The target was a halobacterial output domain-containing protein from Haladaptatus, or possibly a single domain of it. Its binding site centred on a loop and the helices beside it, and the binder was an antibody Fv, made of heavy and light variable domains.

Target sequence: MKDHSYPPDVNIEPVFKQHYSQPPSMAVVSAMADALHQPATKIESLSNWTDPVALDSLFENTPEAISGPTVTFEYIGCRVTVSPDSLQIEPLTGDDHD

Starting design: VH: QVQLQESGPGLVAPSQSLSITCTVSGFSLTSYFVNWVRQPPGKGLEWLGMIHYRGNTRYNSALKSRLSISKDNSKSQVFLKMNSLHTDDTARYYCARADPDDLAYWGQGTTLTVSS VL: DIVLTQSPASLSASVGETVTITCRASGNILAFLAWYQQKQGKSPQLLVYSADDLADGVPSRFSGSGSGTQYSLKINSLQPEDFGSYYCQHYYSQPPTFGGGTKLEIK

Here is the predicted structure of the unmutated complex.
Amino acid sequence: MKDHSYPPDVNIEPVFKQHYSQPPSMAVVSAMADALHQPATKIESLSNWTDPVALDSLFENTPEAISGPTVTFEYIGCRVTVSPDSLQIEPLTGDDHD
Amino acid sequence: QVQLQESGPGLVAPSQSLSITCTVSGFSLTSYFVNWVRQPPGKGLEWLGMIHYRGNTRYNSALKSRLSISKDNSKSQVFLKMNSLHTDDTARYYCARADPDDLAYWGQGTTLTVSS
Amino acid sequence: DIVLTQSPASLSASVGETVTITCRASGNILAFLAWYQQKQGKSPQLLVYSADDLADGVPSRFSGSGSGTQYSLKINSLQPEDFGSYYCQHYYSQPPTFGGGTKLEIK
Repeated sequence: MKDHSYPPDVNIEPVFKQHYSQPPSMAVVSAMADALHQPATKIESLSNWTDPVALDSLFENTPEAISGPTVTFEYIGCRVTVSPDSLQIEPLTGDDHD
Repeated sequence: QVQLQESGPGLVAPSQSLSITCTVSGFSLTSYFVNWVRQPPGKGLEWLGMIHYRGNTRYNSALKSRLSISKDNSKSQVFLKMNSLHTDDTARYYCARADPDDLAYWGQGTTLTVSS
Repeated sequence: DIVLTQSPASLSASVGETVTITCRASGNILAFLAWYQQKQGKSPQLLVYSADDLADGVPSRFSGSGSGTQYSLKINSLQPEDFGSYYCQHYYSQPPTFGGGTKLEIK
């Protein structure tokens, strides 16, 4: 049932959290790969879902975590939330058990 | 085996429209997305657009007003349409499957000549 | 749009030589880069993805490297079947543009 190349069945813990020091776009791809138990080279580009250049630019000049932005977007059937030094990935509500 | 094959009209007059079909086999269009790339004679590769497996499309910004990409998942076909052709659109047109984003599988291409 | 500049545009080399082709990006593409080989009259074929990972079936004399805005394709010990054109492509952002190509001719 989940053995073809269709986007992987998103069956991860309710929240997958990670601190990062890479550019956010790279950190999101790496974290998604880890959450899905796949190599980063086997998951699709973030650019198919959101704008990685805009994402990286938003955090490039953030001074401190206290006042930094928080961004939420969809990536490979998950909700991704990015803060200045951490991110989280969670399945979209009510539809990831197919 | 993964295969892609383009078919198109070959020769079209300026100002007319192009329609090229990419027929795929060995994979499902609900699992992989397909890119269109063209190559004018003696020149490099130009990305035209893609259709994602969830159905949304992206286009080369310079050509967006003239391009349309669609698909029929049940027929395993992807369609490229281009309006208002001019002689500069003369090229070989390829469809290619991403895996996940690099273009690992290409069709043989079909040549379009735009000439009066 | 991110522009990829390949150099050289063309080169001639002998069988057995080692050549290097470069691809410079107008902005950081974070190693989201592929290399393609195109022999005359044929479709492009994937050589390298993720900047330095060889595609299946590609001989080990090919290698990719680079990071940020600077990337290279190296071909060790050129063989007669290696001549043709080479293209880089990024897939970091939309649109995923190609480089202008490098034509490799055997002397």

All structures and binding outcomes here were computational estimates, and none was measured. Numbering runs sequentially along each chain, and residues not marked heavy or light belong to the target. Each variant was built on the incumbent, the best design up to that point.

Heavy R58Y/light Q94S was a far poorer predicted binder than the start. Light Gln94, in CDR-L3, had rested against Ser47 and hydrogen-bonded to Asn48, while heavy Arg58, in CDR-H2, only grazed that helix. Serine may have been too short to reach, but the variant had no reliable pose to inspect.

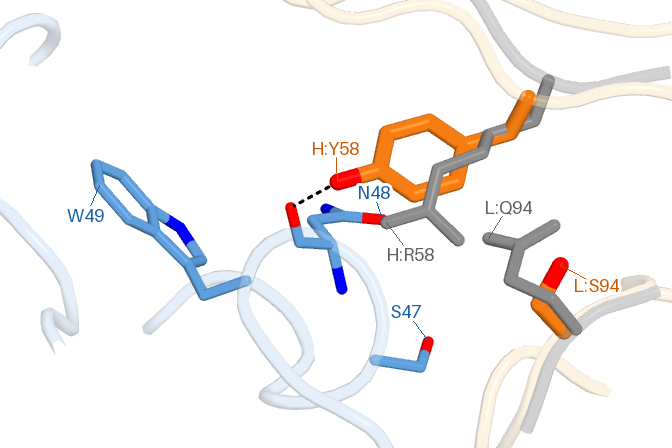
Heavy R58Y/light Q94S near Ser47, Asn48 and Trp49, with old side chains gray, new ones orange and target residues blue. Here and below, any dashes link polar atoms that lie close in one sampled model; the discussion ignores those that don't recur across predictions.

With heavy F33N/H52Y, the modelled interface deteriorated sharply. Heavy Phe33, in CDR-H1, had leaned on Asn48, and heavy His52, in CDR-H2, had nestled among Glu44, Asn48 and Trp49, hydrogen-bonding to the glutamate. No dependable complex emerged, perhaps because tyrosine was too large for that niche.

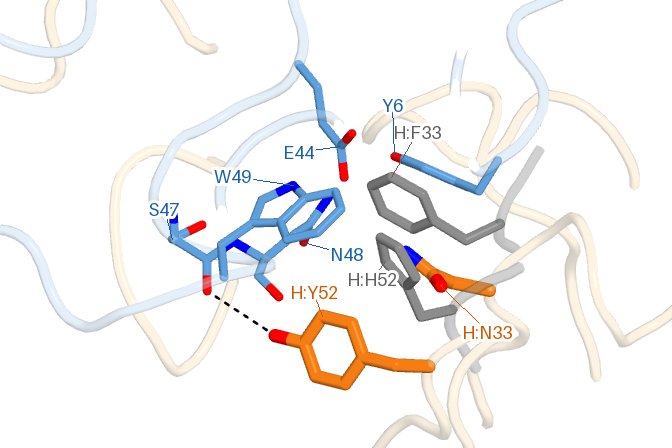
Heavy F33N/H52Y beside Glu44, Asn48 and Trp49.

Light Y92N was expected to reduce affinity. This CDR-L3 tyrosine had covered Pro52 and Val53 while hydrogen-bonding to Asp56 and the Pro52 backbone. Asparagine offers neither the ring nor the reach, which probably explained why the binder could no longer be placed confidently.

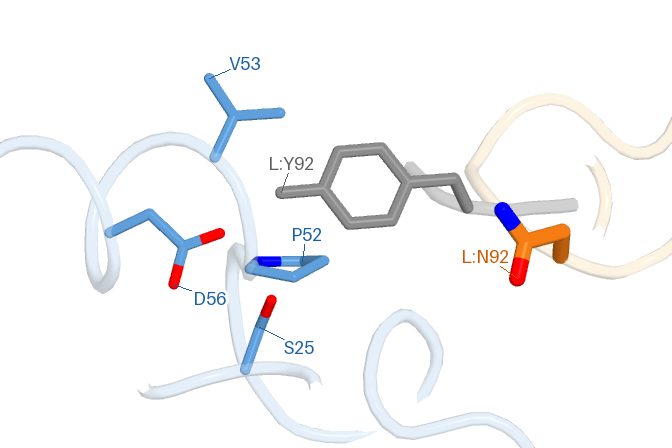
Light Y92N with Pro52, Val53 and Asp56.

Heavy F33N/light L30M was a better predicted binder and became the incumbent. Heavy Asn33 traded packing on Asn48 for a hydrogen bond to Glu44, a natural partner for an amide donor. In CDR-L1, light Met30 touched Met26, where leucine had also reached Pro23. Neither swap could take sole credit, but the result cast suspicion on heavy H52Y in the earlier pair.

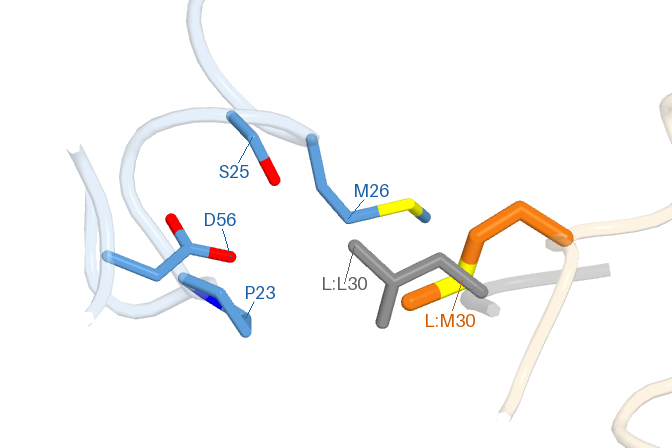
Light L30M next to Pro23 and Met26.

Light Q94Y was expected to be a weaker binder. Tyrosine kept glutamine's contact with Ser47 and its hydrogen bond to Asn48, and added packing on Asn48. However, heavy Met50 and heavy Arg58 both lost their hold on Asn48, suggesting that the ring displaced its neighbours.

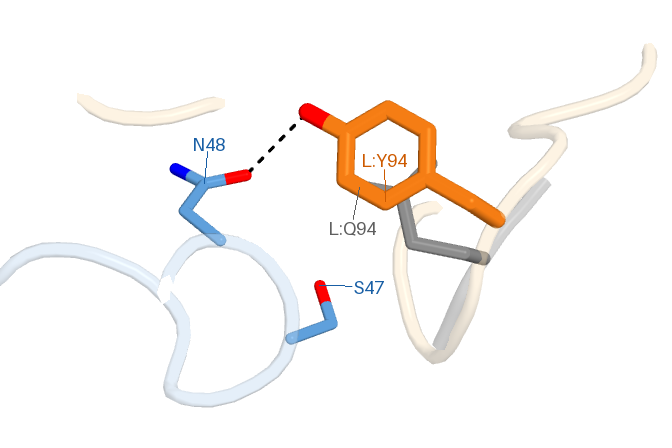
Light Q94Y alongside Ser47 and Asn48.

Heavy H52Y/heavy R54Q/light Y92A gave a much poorer predicted binder. The swaps removed the histidine at Glu44, the CDR-H2 arginine lying against Trp49, and the tyrosine then touching Ser25 and Pro52. With no trustworthy pose, the damage could not be apportioned.

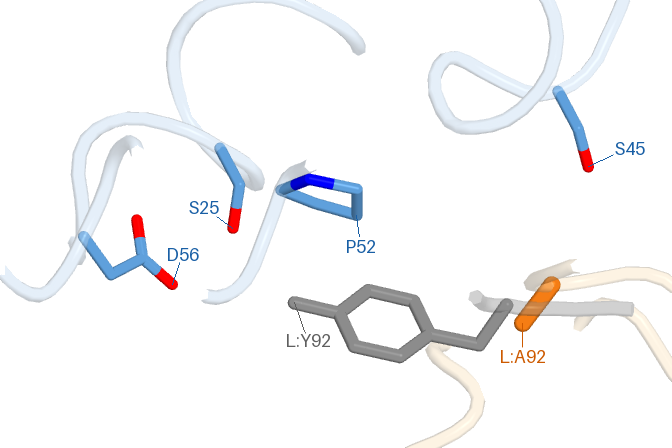
Light Y92A near Ser25, Pro52 and Asp56.

After heavy Y32L/heavy R54K/light D56F, the modelled interface deteriorated. Heavy Lys54 stayed on Trp49 and added a salt bridge to Glu74, but heavy Leu32, in CDR-H1, lost the contact with Tyr6. Light position 56, in CDR-L2, made no lasting contact either way. The lost aromatic packing may have outweighed the new charge pair.

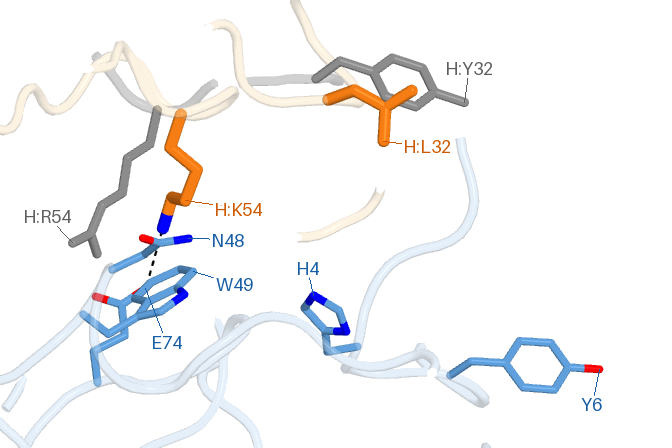
Heavy Y32L/R54K with Tyr6, Trp49 and Glu74.

Heavy D99F, in CDR-H3, was expected to lower affinity. Neither side chain engaged the target steadily, and heavy Arg58 even gained a hydrogen bond to the Ser47 backbone. The contacts did not explain this result.

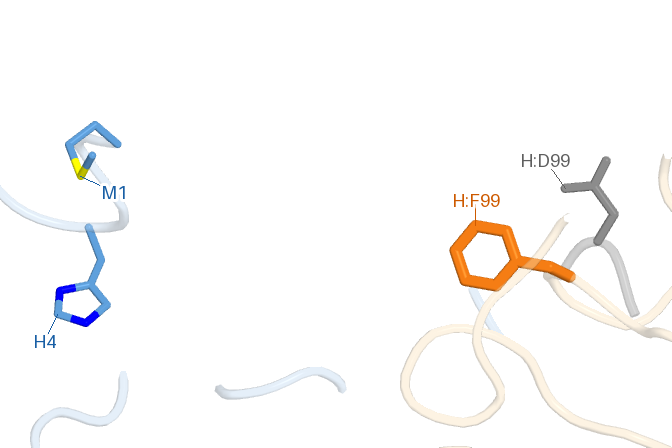
Heavy D99F shown with Met1 and His4.

Light F32R left predicted binding about the same, so the incumbent stayed. In CDR-L1, phenylalanine's packing on Val29 gave way to hydrogen bonds from arginine to the Ala40 and Ile43 backbone. Light Ser50 gained a bond to the Thr41 backbone and light Asp53 a salt bridge to Lys42, while heavy His52 lost its packing on Glu44. The polar gains and packing losses seemed to cancel.

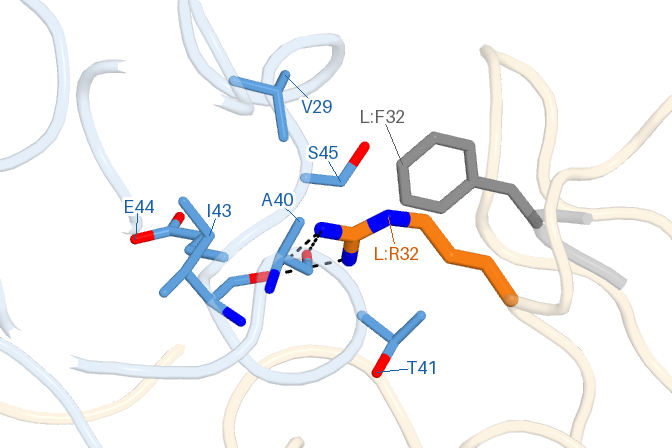
Light F32R among Val29, Ala40 and Ile43.

Heavy R58T/heavy P100Y/light S93Q was expected to be a far weaker binder. Heavy Pro100, in CDR-H3, had sat against Tyr6 and Glu44, whereas tyrosine engaged Lys2, Lys42 and Ile43. Heavy Thr58 lacked arginine's bond to the Asn48 backbone, and heavy Tyr53 stopped packing against Glu44. Light Gln93 settled onto Pro52 and Val53, which serine had only brushed, but such additions apparently could not offset a looser fit around Glu44 and Asn48.

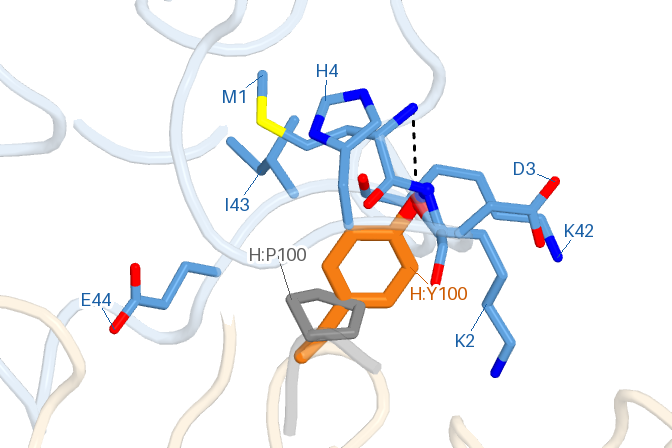
Heavy P100Y with Lys2, Lys42, Ile43 and Glu44.

Heavy Y32W/N33S made little difference to the modelled interface and was not kept. Tryptophan preserved the packing on Tyr6, consistent with a preference for a ring there, while serine gave up the bond to Glu44. At Asn48, heavy Arg54 took over backbone bonding from heavy Arg58, and heavy Met50 lost contact.

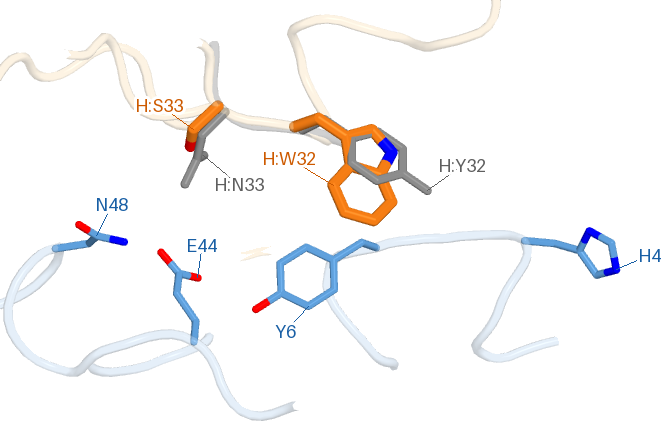
Heavy Y32W/N33S near Tyr6, Glu44 and Asn48.

Light D53H was expected to enhance affinity and was carried forward. The CDR-L2 aspartate had scarcely reached Thr41, whereas histidine lay against it. This lone swap owned the gain, plausibly because a mostly neutral ring fits against threonine more comfortably than a strongly hydrated carboxylate does.

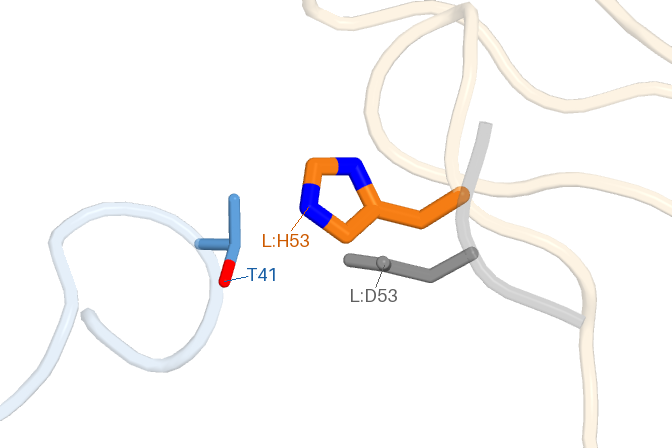
Light D53H beside Thr41.

Heavy S31T/H52R/Y53S made a far poorer predicted binder. Heavy Ser31, in CDR-H1, had no stable contact, but heavy His52 and heavy Tyr53 had each pressed against Glu44 and hydrogen-bonded to it. No convincing pose remained. Although arginine can pair with glutamate, charge was seemingly no substitute for those fitted rings.

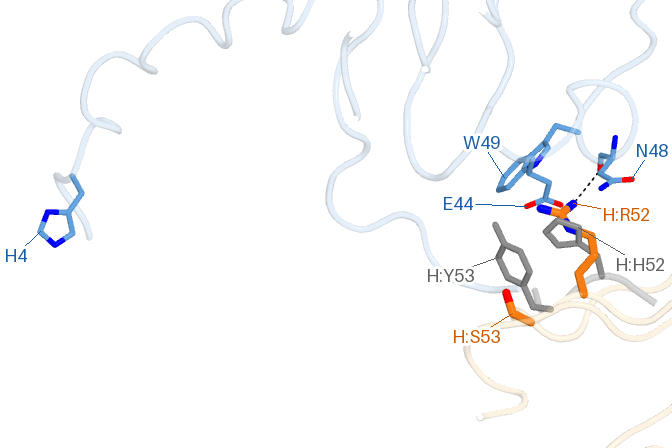
Heavy H52R/Y53S with Glu44, Asn48 and Trp49.

With heavy D101N/light A31S/light F32S, the modelled interface improved, giving a new incumbent. In CDR-H3, heavy Asn101 retained aspartate's packing on Glu44 and Ser45 and its bond to the Ser45 backbone, but exchanged a bond to Asn48 for one to the Ile43 backbone. An amide can donate to a backbone carbonyl, and removing a negative charge beside Glu44 may also have helped. Light Ser32 lost phenylalanine's contact with Met26, and light position 31 remained out of steady contact. No variant separated these swaps.

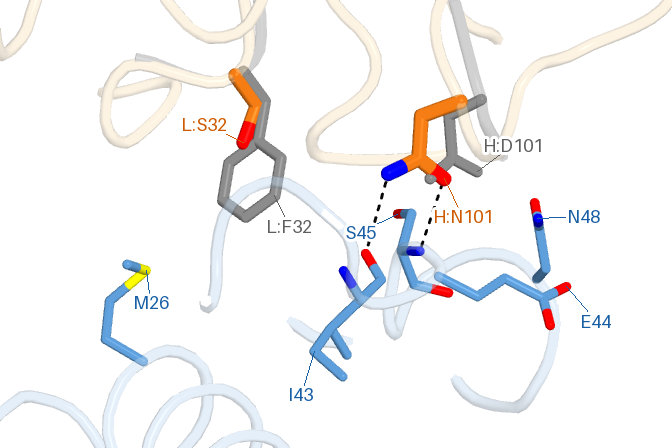
Heavy D101N/light F32S around Met26, Ile43, Glu44 and Ser45.

Heavy D99F/light Y91W/light Y92N was expected to reduce affinity greatly. Heavy Phe99 found Tyr6, and light Trp91 kept its backbone bond to Ser45 while adding packing there and a bond to Ser47. But light Asn92 merely skimmed the surface where tyrosine had held Ser25, Pro52, Val53 and Asp56, and heavy Tyr53 lost its packing on Glu44. Heavy D99F and light Y92N had each been unfavorable alone, so the tryptophan's role stayed unclear.

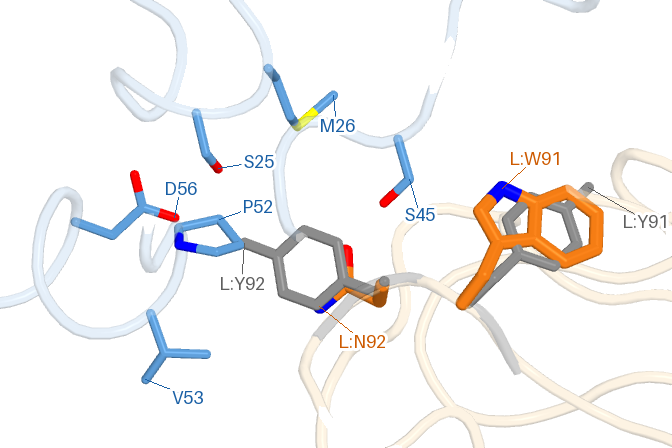
Light Y91W/Y92N near Ser25, Ser45, Pro52 and Asp56.

Heavy S31Y/Y53H/N101S was expected to be a much weaker binder. By then heavy Ser31 had been bonding to the Tyr6 backbone, and heavy Tyr53 had spanned Tyr6, Pro7 and Glu44. Their replacements made only glancing contacts, and heavy Tyr32 also came off Tyr6. Heavy Ser101 held the backbone of Ser45 but not Ile43. Loosening both target loops at once probably accounted for the drop.

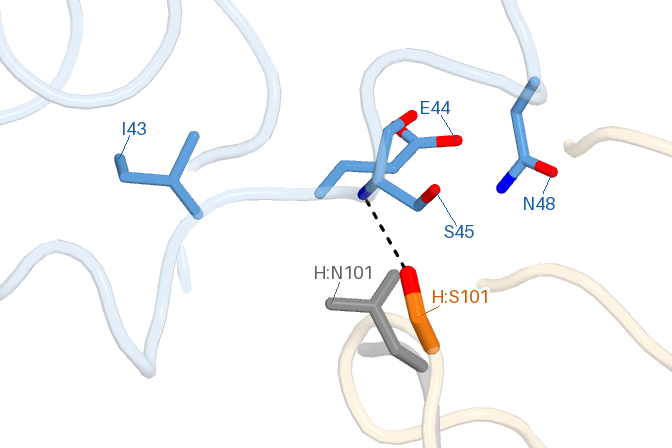
Heavy N101S beside Ile43, Glu44 and Ser45.

The best design overall therefore carried heavy F33N/D101N and light L30M/A31S/F32S/D53H. It was a far better predicted binder than the start, with a confidently modelled interface.

Final design: VH: QVQLQESGPGLVAPSQSLSITCTVSGFSLTSYNVNWVRQPPGKGLEWLGMIHYRGNTRYNSALKSRLSISKDNSKSQVFLKMNSLHTDDTARYYCARADPNDLAYWGQGTTLTVSS VL: DIVLTQSPASLSASVGETVTITCRASGNIMSSLAWYQQKQGKSPQLLVYSADHLADGVPSRFSGSGSGTQYSLKINSLQPEDFGSYYCQHYYSQPPTFGGGTKLEIK

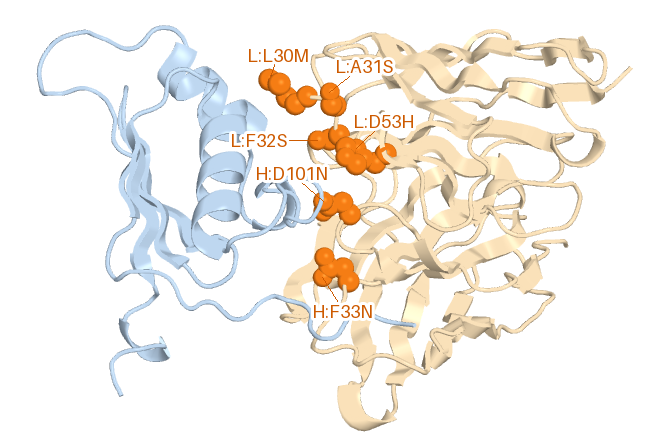
The final complex, with the target pale blue, the binder pale orange and side chains that differ from the start as orange spheres.

The predictions favored a binder that surrounded Glu44 with rings and neutral hydrogen-bond donors: heavy His52, heavy Tyr53 and heavy Asn33, with compact heavy Pro100 alongside and heavy Asn101 bonding to the adjacent backbone. They also favored an aromatic at heavy position 32 against Tyr6, tyrosine's ring and hydroxyl at light position 92 near Pro52 and Asp56, a slender glutamine at light position 94 beside Asn48, and histidine at light position 53 against Thr41.

They disfavored shrinking light Tyr92, adding bulk at light position 94 or heavy position 99, and every combination that replaced heavy His52 or heavy Tyr53. Extra contacts at the rim brought no predicted benefit when packing around Glu44 was lost in exchange.